Designing a minibinder for a Ruminiclostridium single-stranded DNA-binding protein

The site on this single-stranded DNA-binding protein from Ruminiclostridium poses a problem of mixed chemistry. Helices bearing oily and aromatic side chains lie beside strands and charged groups, and a binder has to cover the former without stranding polar atoms away from water. All structures and binding effects here are computed rather than measured, and could be mistaken.

Target sequence: MIIMSGRLARDCEVREGVSDKGRPYAVLNNCVFVNNKELGQDVPMNITAWGENARFIQENFQKGDSIQLVAQETPHDRKVGDKKFTECVFTVRKVLDWDMYINTVKFLGNTLSRLENSYTERAQETQNENQDNQNSDMNRDADNSYYPEPEEEEI

Starting minibinder, 66 residues: SFLDMIEGILKLPAEYMVNHKIRKMILDNVRKVIRRVGKYDPEVYEEGMEIADEAEKEFEELARKQ

The binder meets the target with two helices and the loop between them. Every edit is to the binder, and each mutant is made from and compared with the running best, initially the starting design.

If Met5 to Ile and Val37 to Met are introduced, the predicted verdict for binding is severe impairment. Met5 in the first helix lies against the target's Phe107 and Thr111, while Val37 in the second only grazes Leu112, Leu115 and Tyr119. The mutant has no reliable placement. Branched isoleucine may lack methionine's reach, or Met37 may crowd its neighbors, but the two effects cannot be separated.

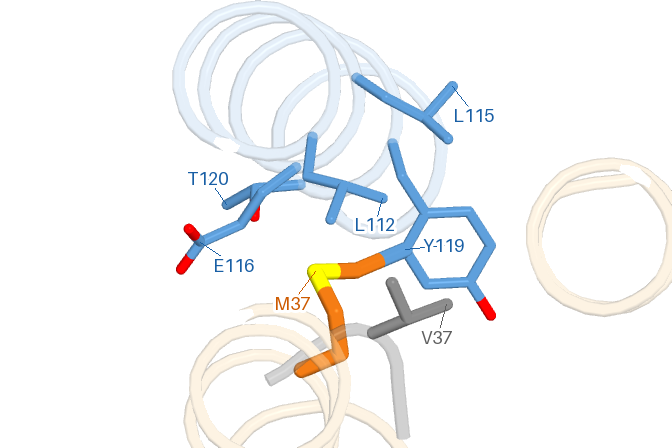
Val37 to Met near target Leu112, Leu115 and Tyr119, with the old side chain gray, the new one orange and target residues blue. Only one of the repeated predictions is pictured each time, with dashes for its possible hydrogen bonds; the text counts only contacts that most of the models share.

The variant with Ile26 to Thr and Lys32 to Glu is predicted to be the stronger binder. In the second helix, Ile26 rests on the target's Tyr101, whereas the smaller Thr26 only brushes Tyr101 and Thr104. Binder Met17 now reaches Tyr101, perhaps using the freed space. Position 32 has no lasting target contact with either charge, so the credit cannot be assigned. Both edits enter the running best.

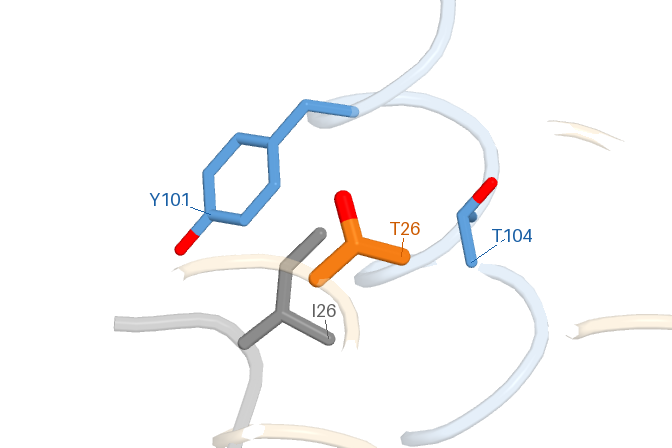
Ile26 to Thr, with target Tyr101 and Thr104.

Gln66 to Leu, when placed in the running best, shifts predicted binding very unfavorably. The binder's terminal Gln66 hydrogen-bonds to the target's Ser66 and, through backbone, to Arg7. Leucine keeps neither bond, perhaps because an oily side chain suits this polar patch poorly. The binder moves, and although its Lys21 meets target Asn60, its Tyr16 and Val18 lose their hold on the strand at Ile67 and Gln68.

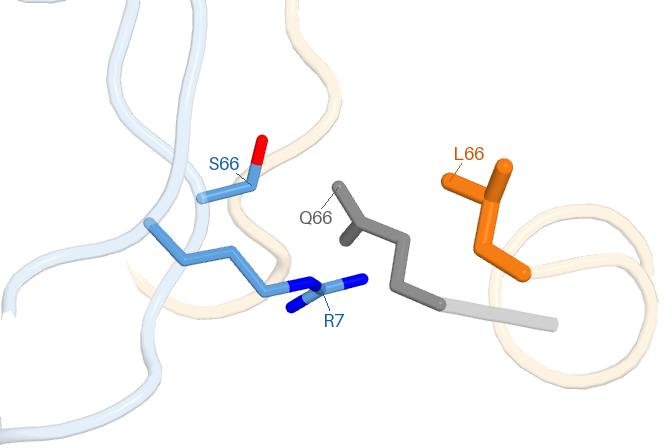
Gln66 to Leu, with target Arg7 and Ser66.

Put simply, Met25 to Ile with Val33 to Ile is expected to make this binder stick much less tightly. Both positions lie in the second helix, Met25 against the target's Trp98 and Tyr101, and Val33 against Leu108. No dependable complex emerges. Flexible methionine may fit the aromatic rings better than isoleucine does, though either edit could be responsible.

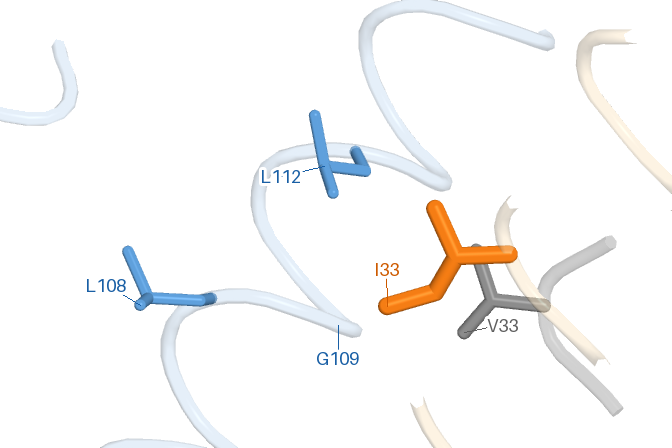
Val33 to Ile, with target Leu108, Gly109 and Leu112.

Relative to the running best, Val33 to Phe is predicted to bind about the same. The ring keeps valine's contact with target Leu108 and extends to Thr111 and Leu112. Binder Thr26 also settles against Thr104, and Tyr40 against Glu116. There is evidently room here, but the extra contact brings no clear benefit, and valine stays.

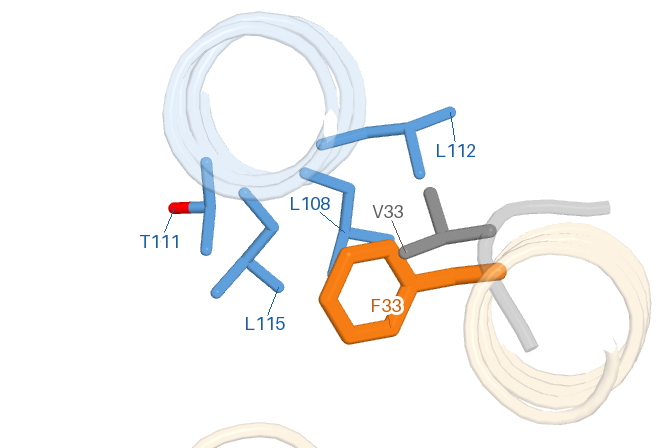
Val33 to Phe, with target Leu108, Thr111, Leu112 and Leu115.

Carrying Ile22 to Glu, the binder is predicted to bind far worse than the running best. Ile22, early in the second helix, nestles among the target's Phe61, Asp97 and Tyr101. With glutamate, the model finds no convincing arrangement. A likely reason is that the carboxylate would have to shed water among aromatic rings while facing the like charge of Asp97.

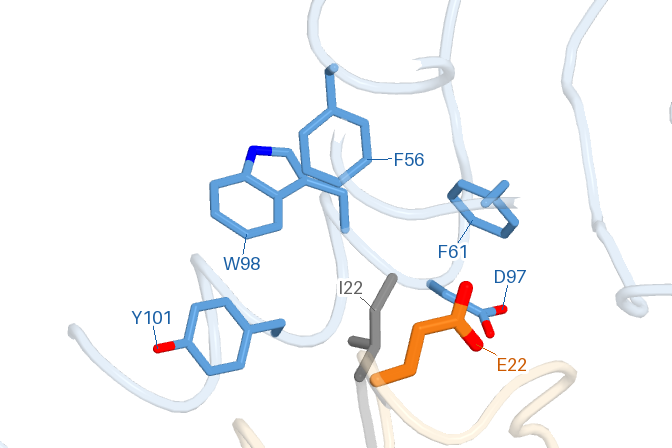
Ile22 to Glu, overlaid on the earlier pose, with target Phe56, Phe61, Asp97, Trp98 and Tyr101.

If Val18 to Leu and Arg36 to Ala are introduced, the predicted verdict is impairment. Val18 in the loop fits against target Ser66, Ile67 and Gln68 and makes a backbone hydrogen bond to Asp97. Leu18 has only a backbone-to-backbone bond with Ser66. In the second helix, Arg36 lies along Leu112 and forms a salt bridge with Glu116, which alanine merely touches. The binder docks differently, and either loss could contribute.

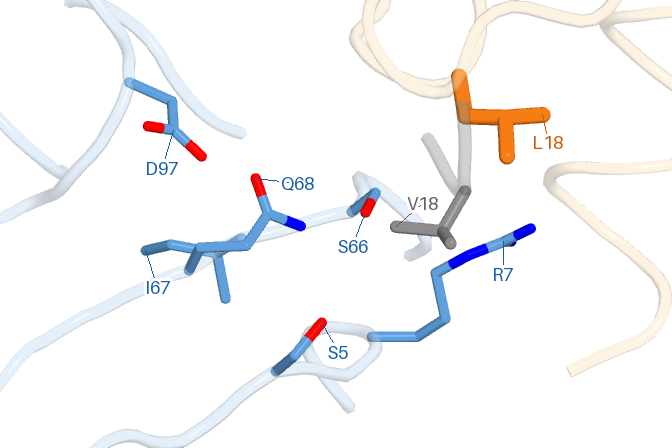
Val18 to Leu, with target Ser66, Ile67, Gln68 and Asp97.

The Asn19 to Phe variant, built from the running best, is modelled as by far the weaker binder. Asn19 in the loop sits against target Phe61 and Asp97, with a backbone hydrogen bond to the latter. The mutant cannot be placed with confidence. A large ring may not fit this turn without disturbing its backbone.

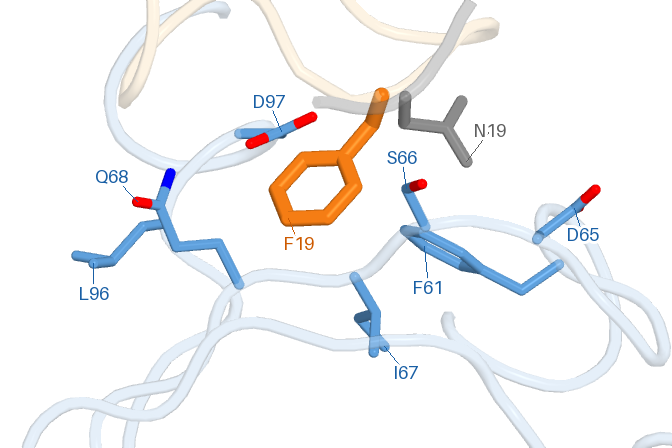
Asn19 to Phe, overlaid on the earlier pose, with target Phe61, Ser66 and Asp97.

Ile9 to Ser with Tyr16 to Asn, when placed in the running best, shifts predicted binding favorably. Both edits shrink side chains in the first helix. Ile9 touches target Phe107 and Leu108, and serine retains just Leu108. Asn16 preserves tyrosine's contact with Met100 and its backbone hydrogen bond to Gln68, while binder Asn29 loses a hydrogen bond to Tyr101. The contacts do not explain the gain or show which edit supplies it. Both are carried forward.

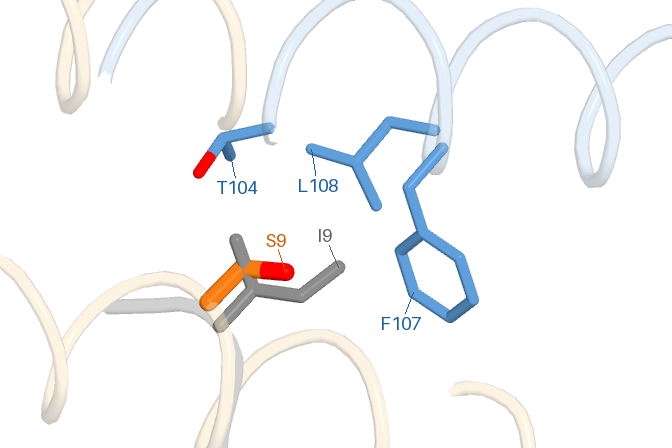
Ile9 to Ser, with target Thr104, Phe107 and Leu108.

Put simply, Arg36 to Tyr is expected to make the binder stick much less tightly, and it leaves no trustworthy model of the complex. Arginine offers a flexible hydrocarbon stem to the target's Leu112 and a positive tip to Glu116. Tyrosine cannot form that salt bridge, and since this edit stands alone, it suggests that the charge or shape of arginine matters.

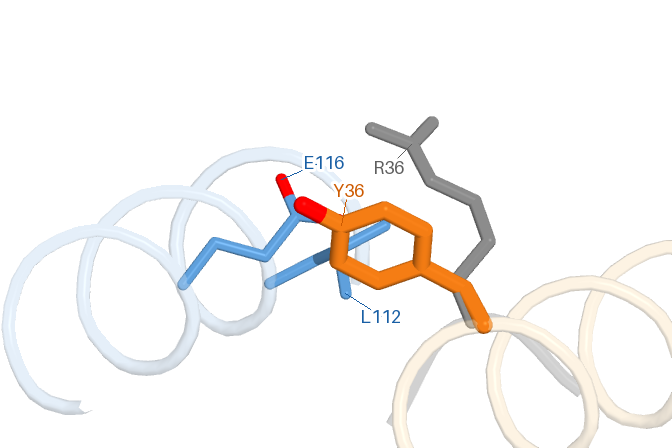
Arg36 to Tyr, overlaid on the earlier pose, with target Leu112 and Glu116.

Relative to the running best, Ile22 to Phe is predicted to bind better. Like isoleucine, the ring touches target Phe61 and Asp97, but it trades Tyr101 for Phe56 and Trp98. Binder Lys21 gains a hydrogen bond to Asn60, while Asn19 leaves Phe61. A larger uncharged ring seems to fill this aromatic pocket more fully, which also fits the result with glutamate. Phe22 joins the running best.

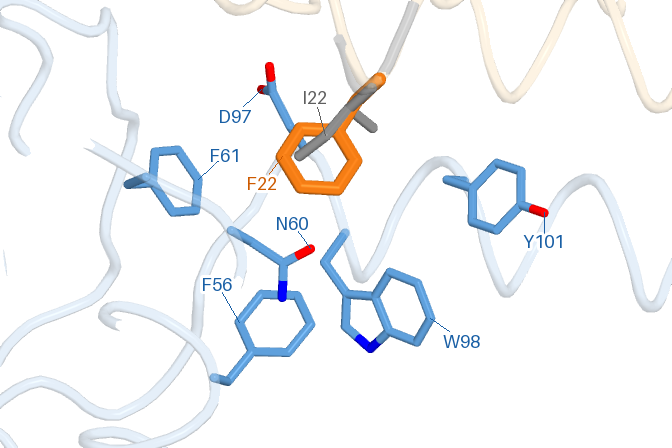
Ile22 to Phe, with target Phe56, Phe61, Asp97, Trp98 and Tyr101.

Carrying Lys21 to His and Gln66 to Lys, the binder is predicted to bind far worse than the running best. His21 in the second helix keeps the hydrogen bond to target Asn60 and adds close contact with Asn60 and Tyr101. Gln66 by now only skims Arg7 and Ser66, and lysine puts a positive charge near Arg7. The binder repositions, its Val33 sliding from Leu108 to Leu112. Repulsion is a plausible cause, though His21 may share the blame.

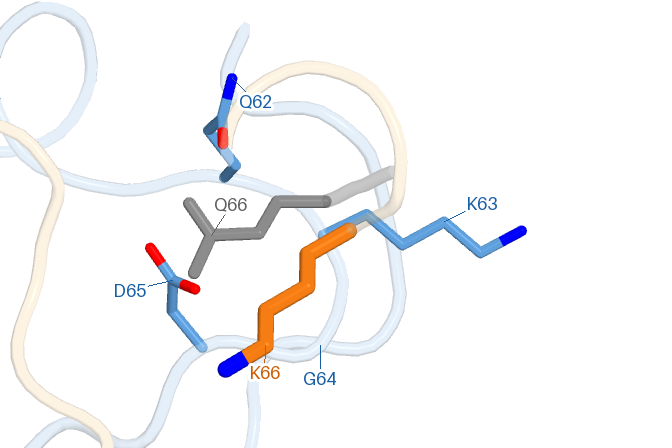
Gln66 to Lys, with the old binder overlaid on the new pose, near target Gln62, Lys63, Gly64 and Asp65.

If Val18 to Arg and Gln66 to Ile are introduced, the predicted verdict is severe impairment, with no credible docking. Arginine puts a long, charged chain where compact valine fits the target strand from Ser66 to Gln68. Isoleucine removes the terminal amide near Arg7, as leucine did. Either change might be enough.

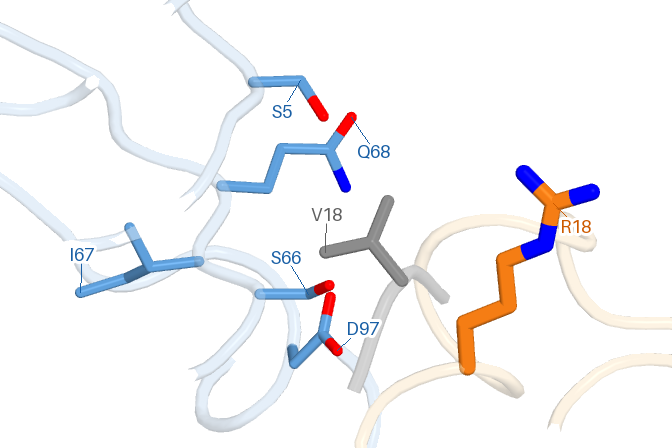
Val18 to Arg, overlaid on the earlier pose, with target Ser66, Ile67, Gln68 and Asp97.

The variant with Asn19 to Tyr and Phe22 to Leu is modelled as much the weaker binder. Tyr19 keeps the backbone bond to target Asp97, but exchanges asparagine's hydrogen bond to the Ser66 backbone for one to that of Asn60. Leu22 retains Phe56, Asp97 and Trp98 but misses Phe61. Binder Ser9, Asn16 and Val18 lose contacts, while Asn29 and Val30 gain some. A looser grip on both strand and pocket may explain the decline.

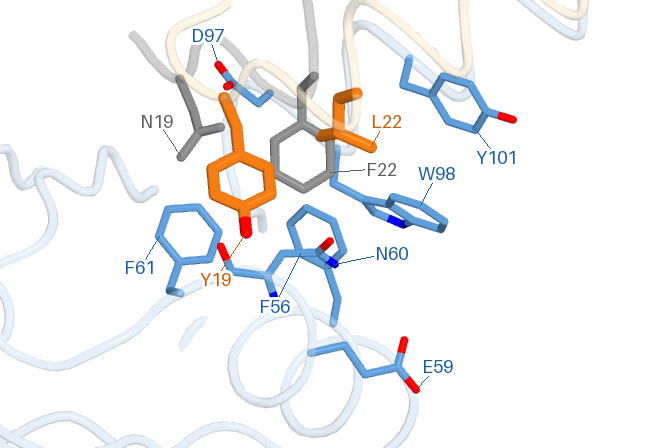
Phe22 to Leu and Asn19 to Tyr, with target Phe56, Asn60, Phe61, Asp97 and Trp98.

Val37 to Arg with Tyr40 to Asn, when placed in the running best, shifts predicted binding very unfavorably. Late in the second helix, Val37 skirts target Leu112, Leu115 and Tyr119, and Tyr40 leans on Tyr119. The mutant's position is unresolved. Adding a charge beside leucines and removing an aromatic partner could each weaken this end of the interface.

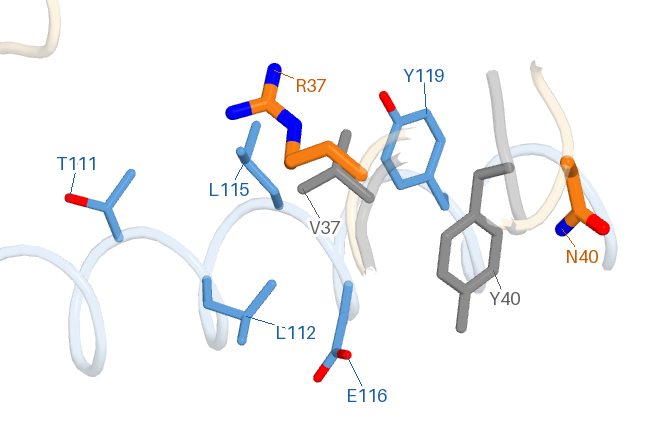
Val37 to Arg and Tyr40 to Asn, overlaid on the earlier pose, with target Leu112, Leu115 and Tyr119.

Put simply, Asn16 to Tyr with Asn29 to Pro is expected to make the binder stick much less tightly. Asn16 contacts target Gln68 and Met100, and Asn29 rests against Val105. The mutant has no well-defined bound arrangement. Tyr16 was accommodated in earlier designs, so suspicion falls on proline, which lacks the backbone NH needed midway along the second helix.

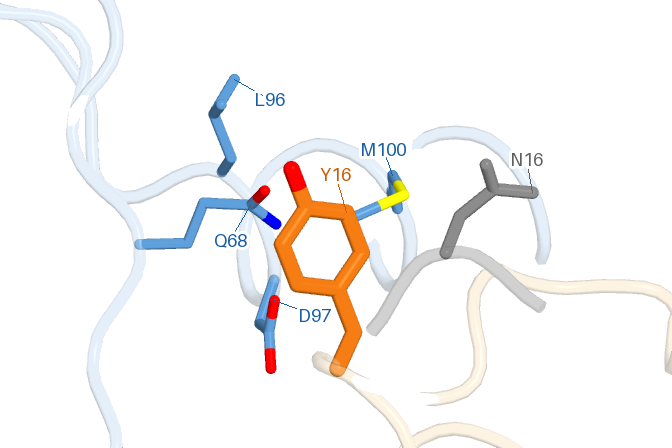
Asn16 to Tyr, overlaid on the earlier pose, with target Gln68, Asp97 and Met100.

Relative to the running best, Val18 to Ile with Arg36 to Leu is predicted to bind far worse. Neither new residue holds on to the target, so valine's contacts with the strand and Asp97 disappear along with arginine's with Leu112 and Glu116. The binder is displaced, and its Met5 leaves Thr111. Both positions seem to need more than a merely oily side chain, though their shares of the loss are unknown.

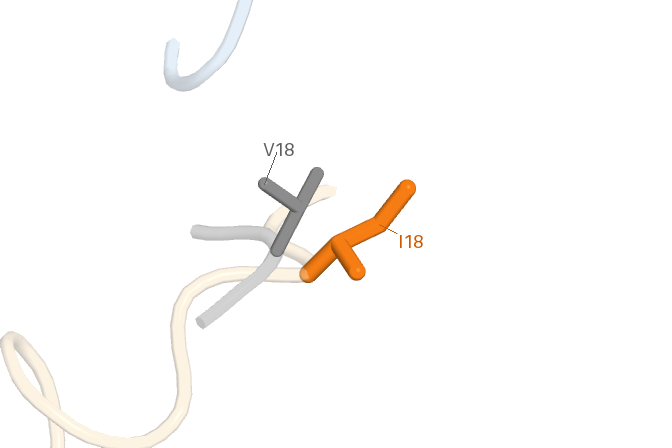
Val18 to Ile, with the old binder overlaid on the new pose and no target residue near enough to draw.

The best design overall carries Ile9 to Ser, Tyr16 to Asn, Ile22 to Phe, Ile26 to Thr and Lys32 to Glu. It is predicted to bind far better than the starting design, with a confidently modelled interface.

Final sequence: SFLDMIEGSLKLPAENMVNHKFRKMTLDNVREVIRRVGKYDPEVYEEGMEIADEAEKEFEELARKQ

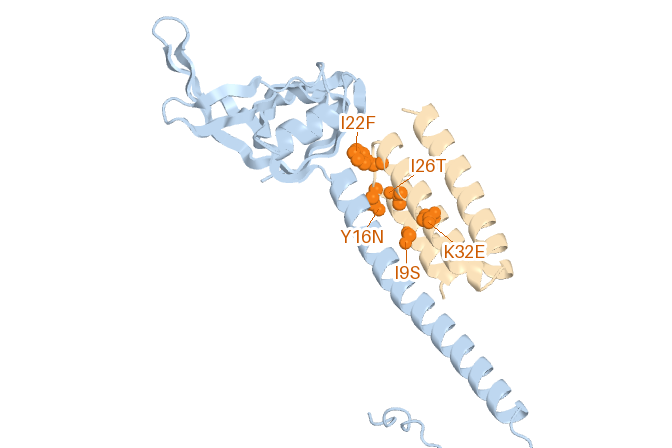
The whole final complex, with the target pale blue, the binder pale orange and side chains that differ from the start as orange spheres.

For this target, the predictions favor an aromatic ring at binder position 22, among the target's Phe56, Phe61 and Trp98, and a compact loop in which Val18 and Asn19 meet the strand and hydrogen-bond through backbone to Asp97. They also favor Arg36 opposite Leu112 and Glu116. Binder Phe2, Met5, Leu12, Met17, Met25, Val33 and Tyr40 cover the target's oily helical face, though of these only position 33 is varied alone, and it accepts phenylalanine without gain. Smaller polar residues suit positions 9, 16 and 26, on the evidence of paired edits.

The predictions argue against a negative charge at binder position 22, rings at 19, tyrosine at 36 and leucine in place of the terminal glutamine. Less certainly, because other edits accompany them, they discourage larger residues at 18 or 37, alanine or leucine at 36, a positive charge near the target's Arg7 and proline within the second helix.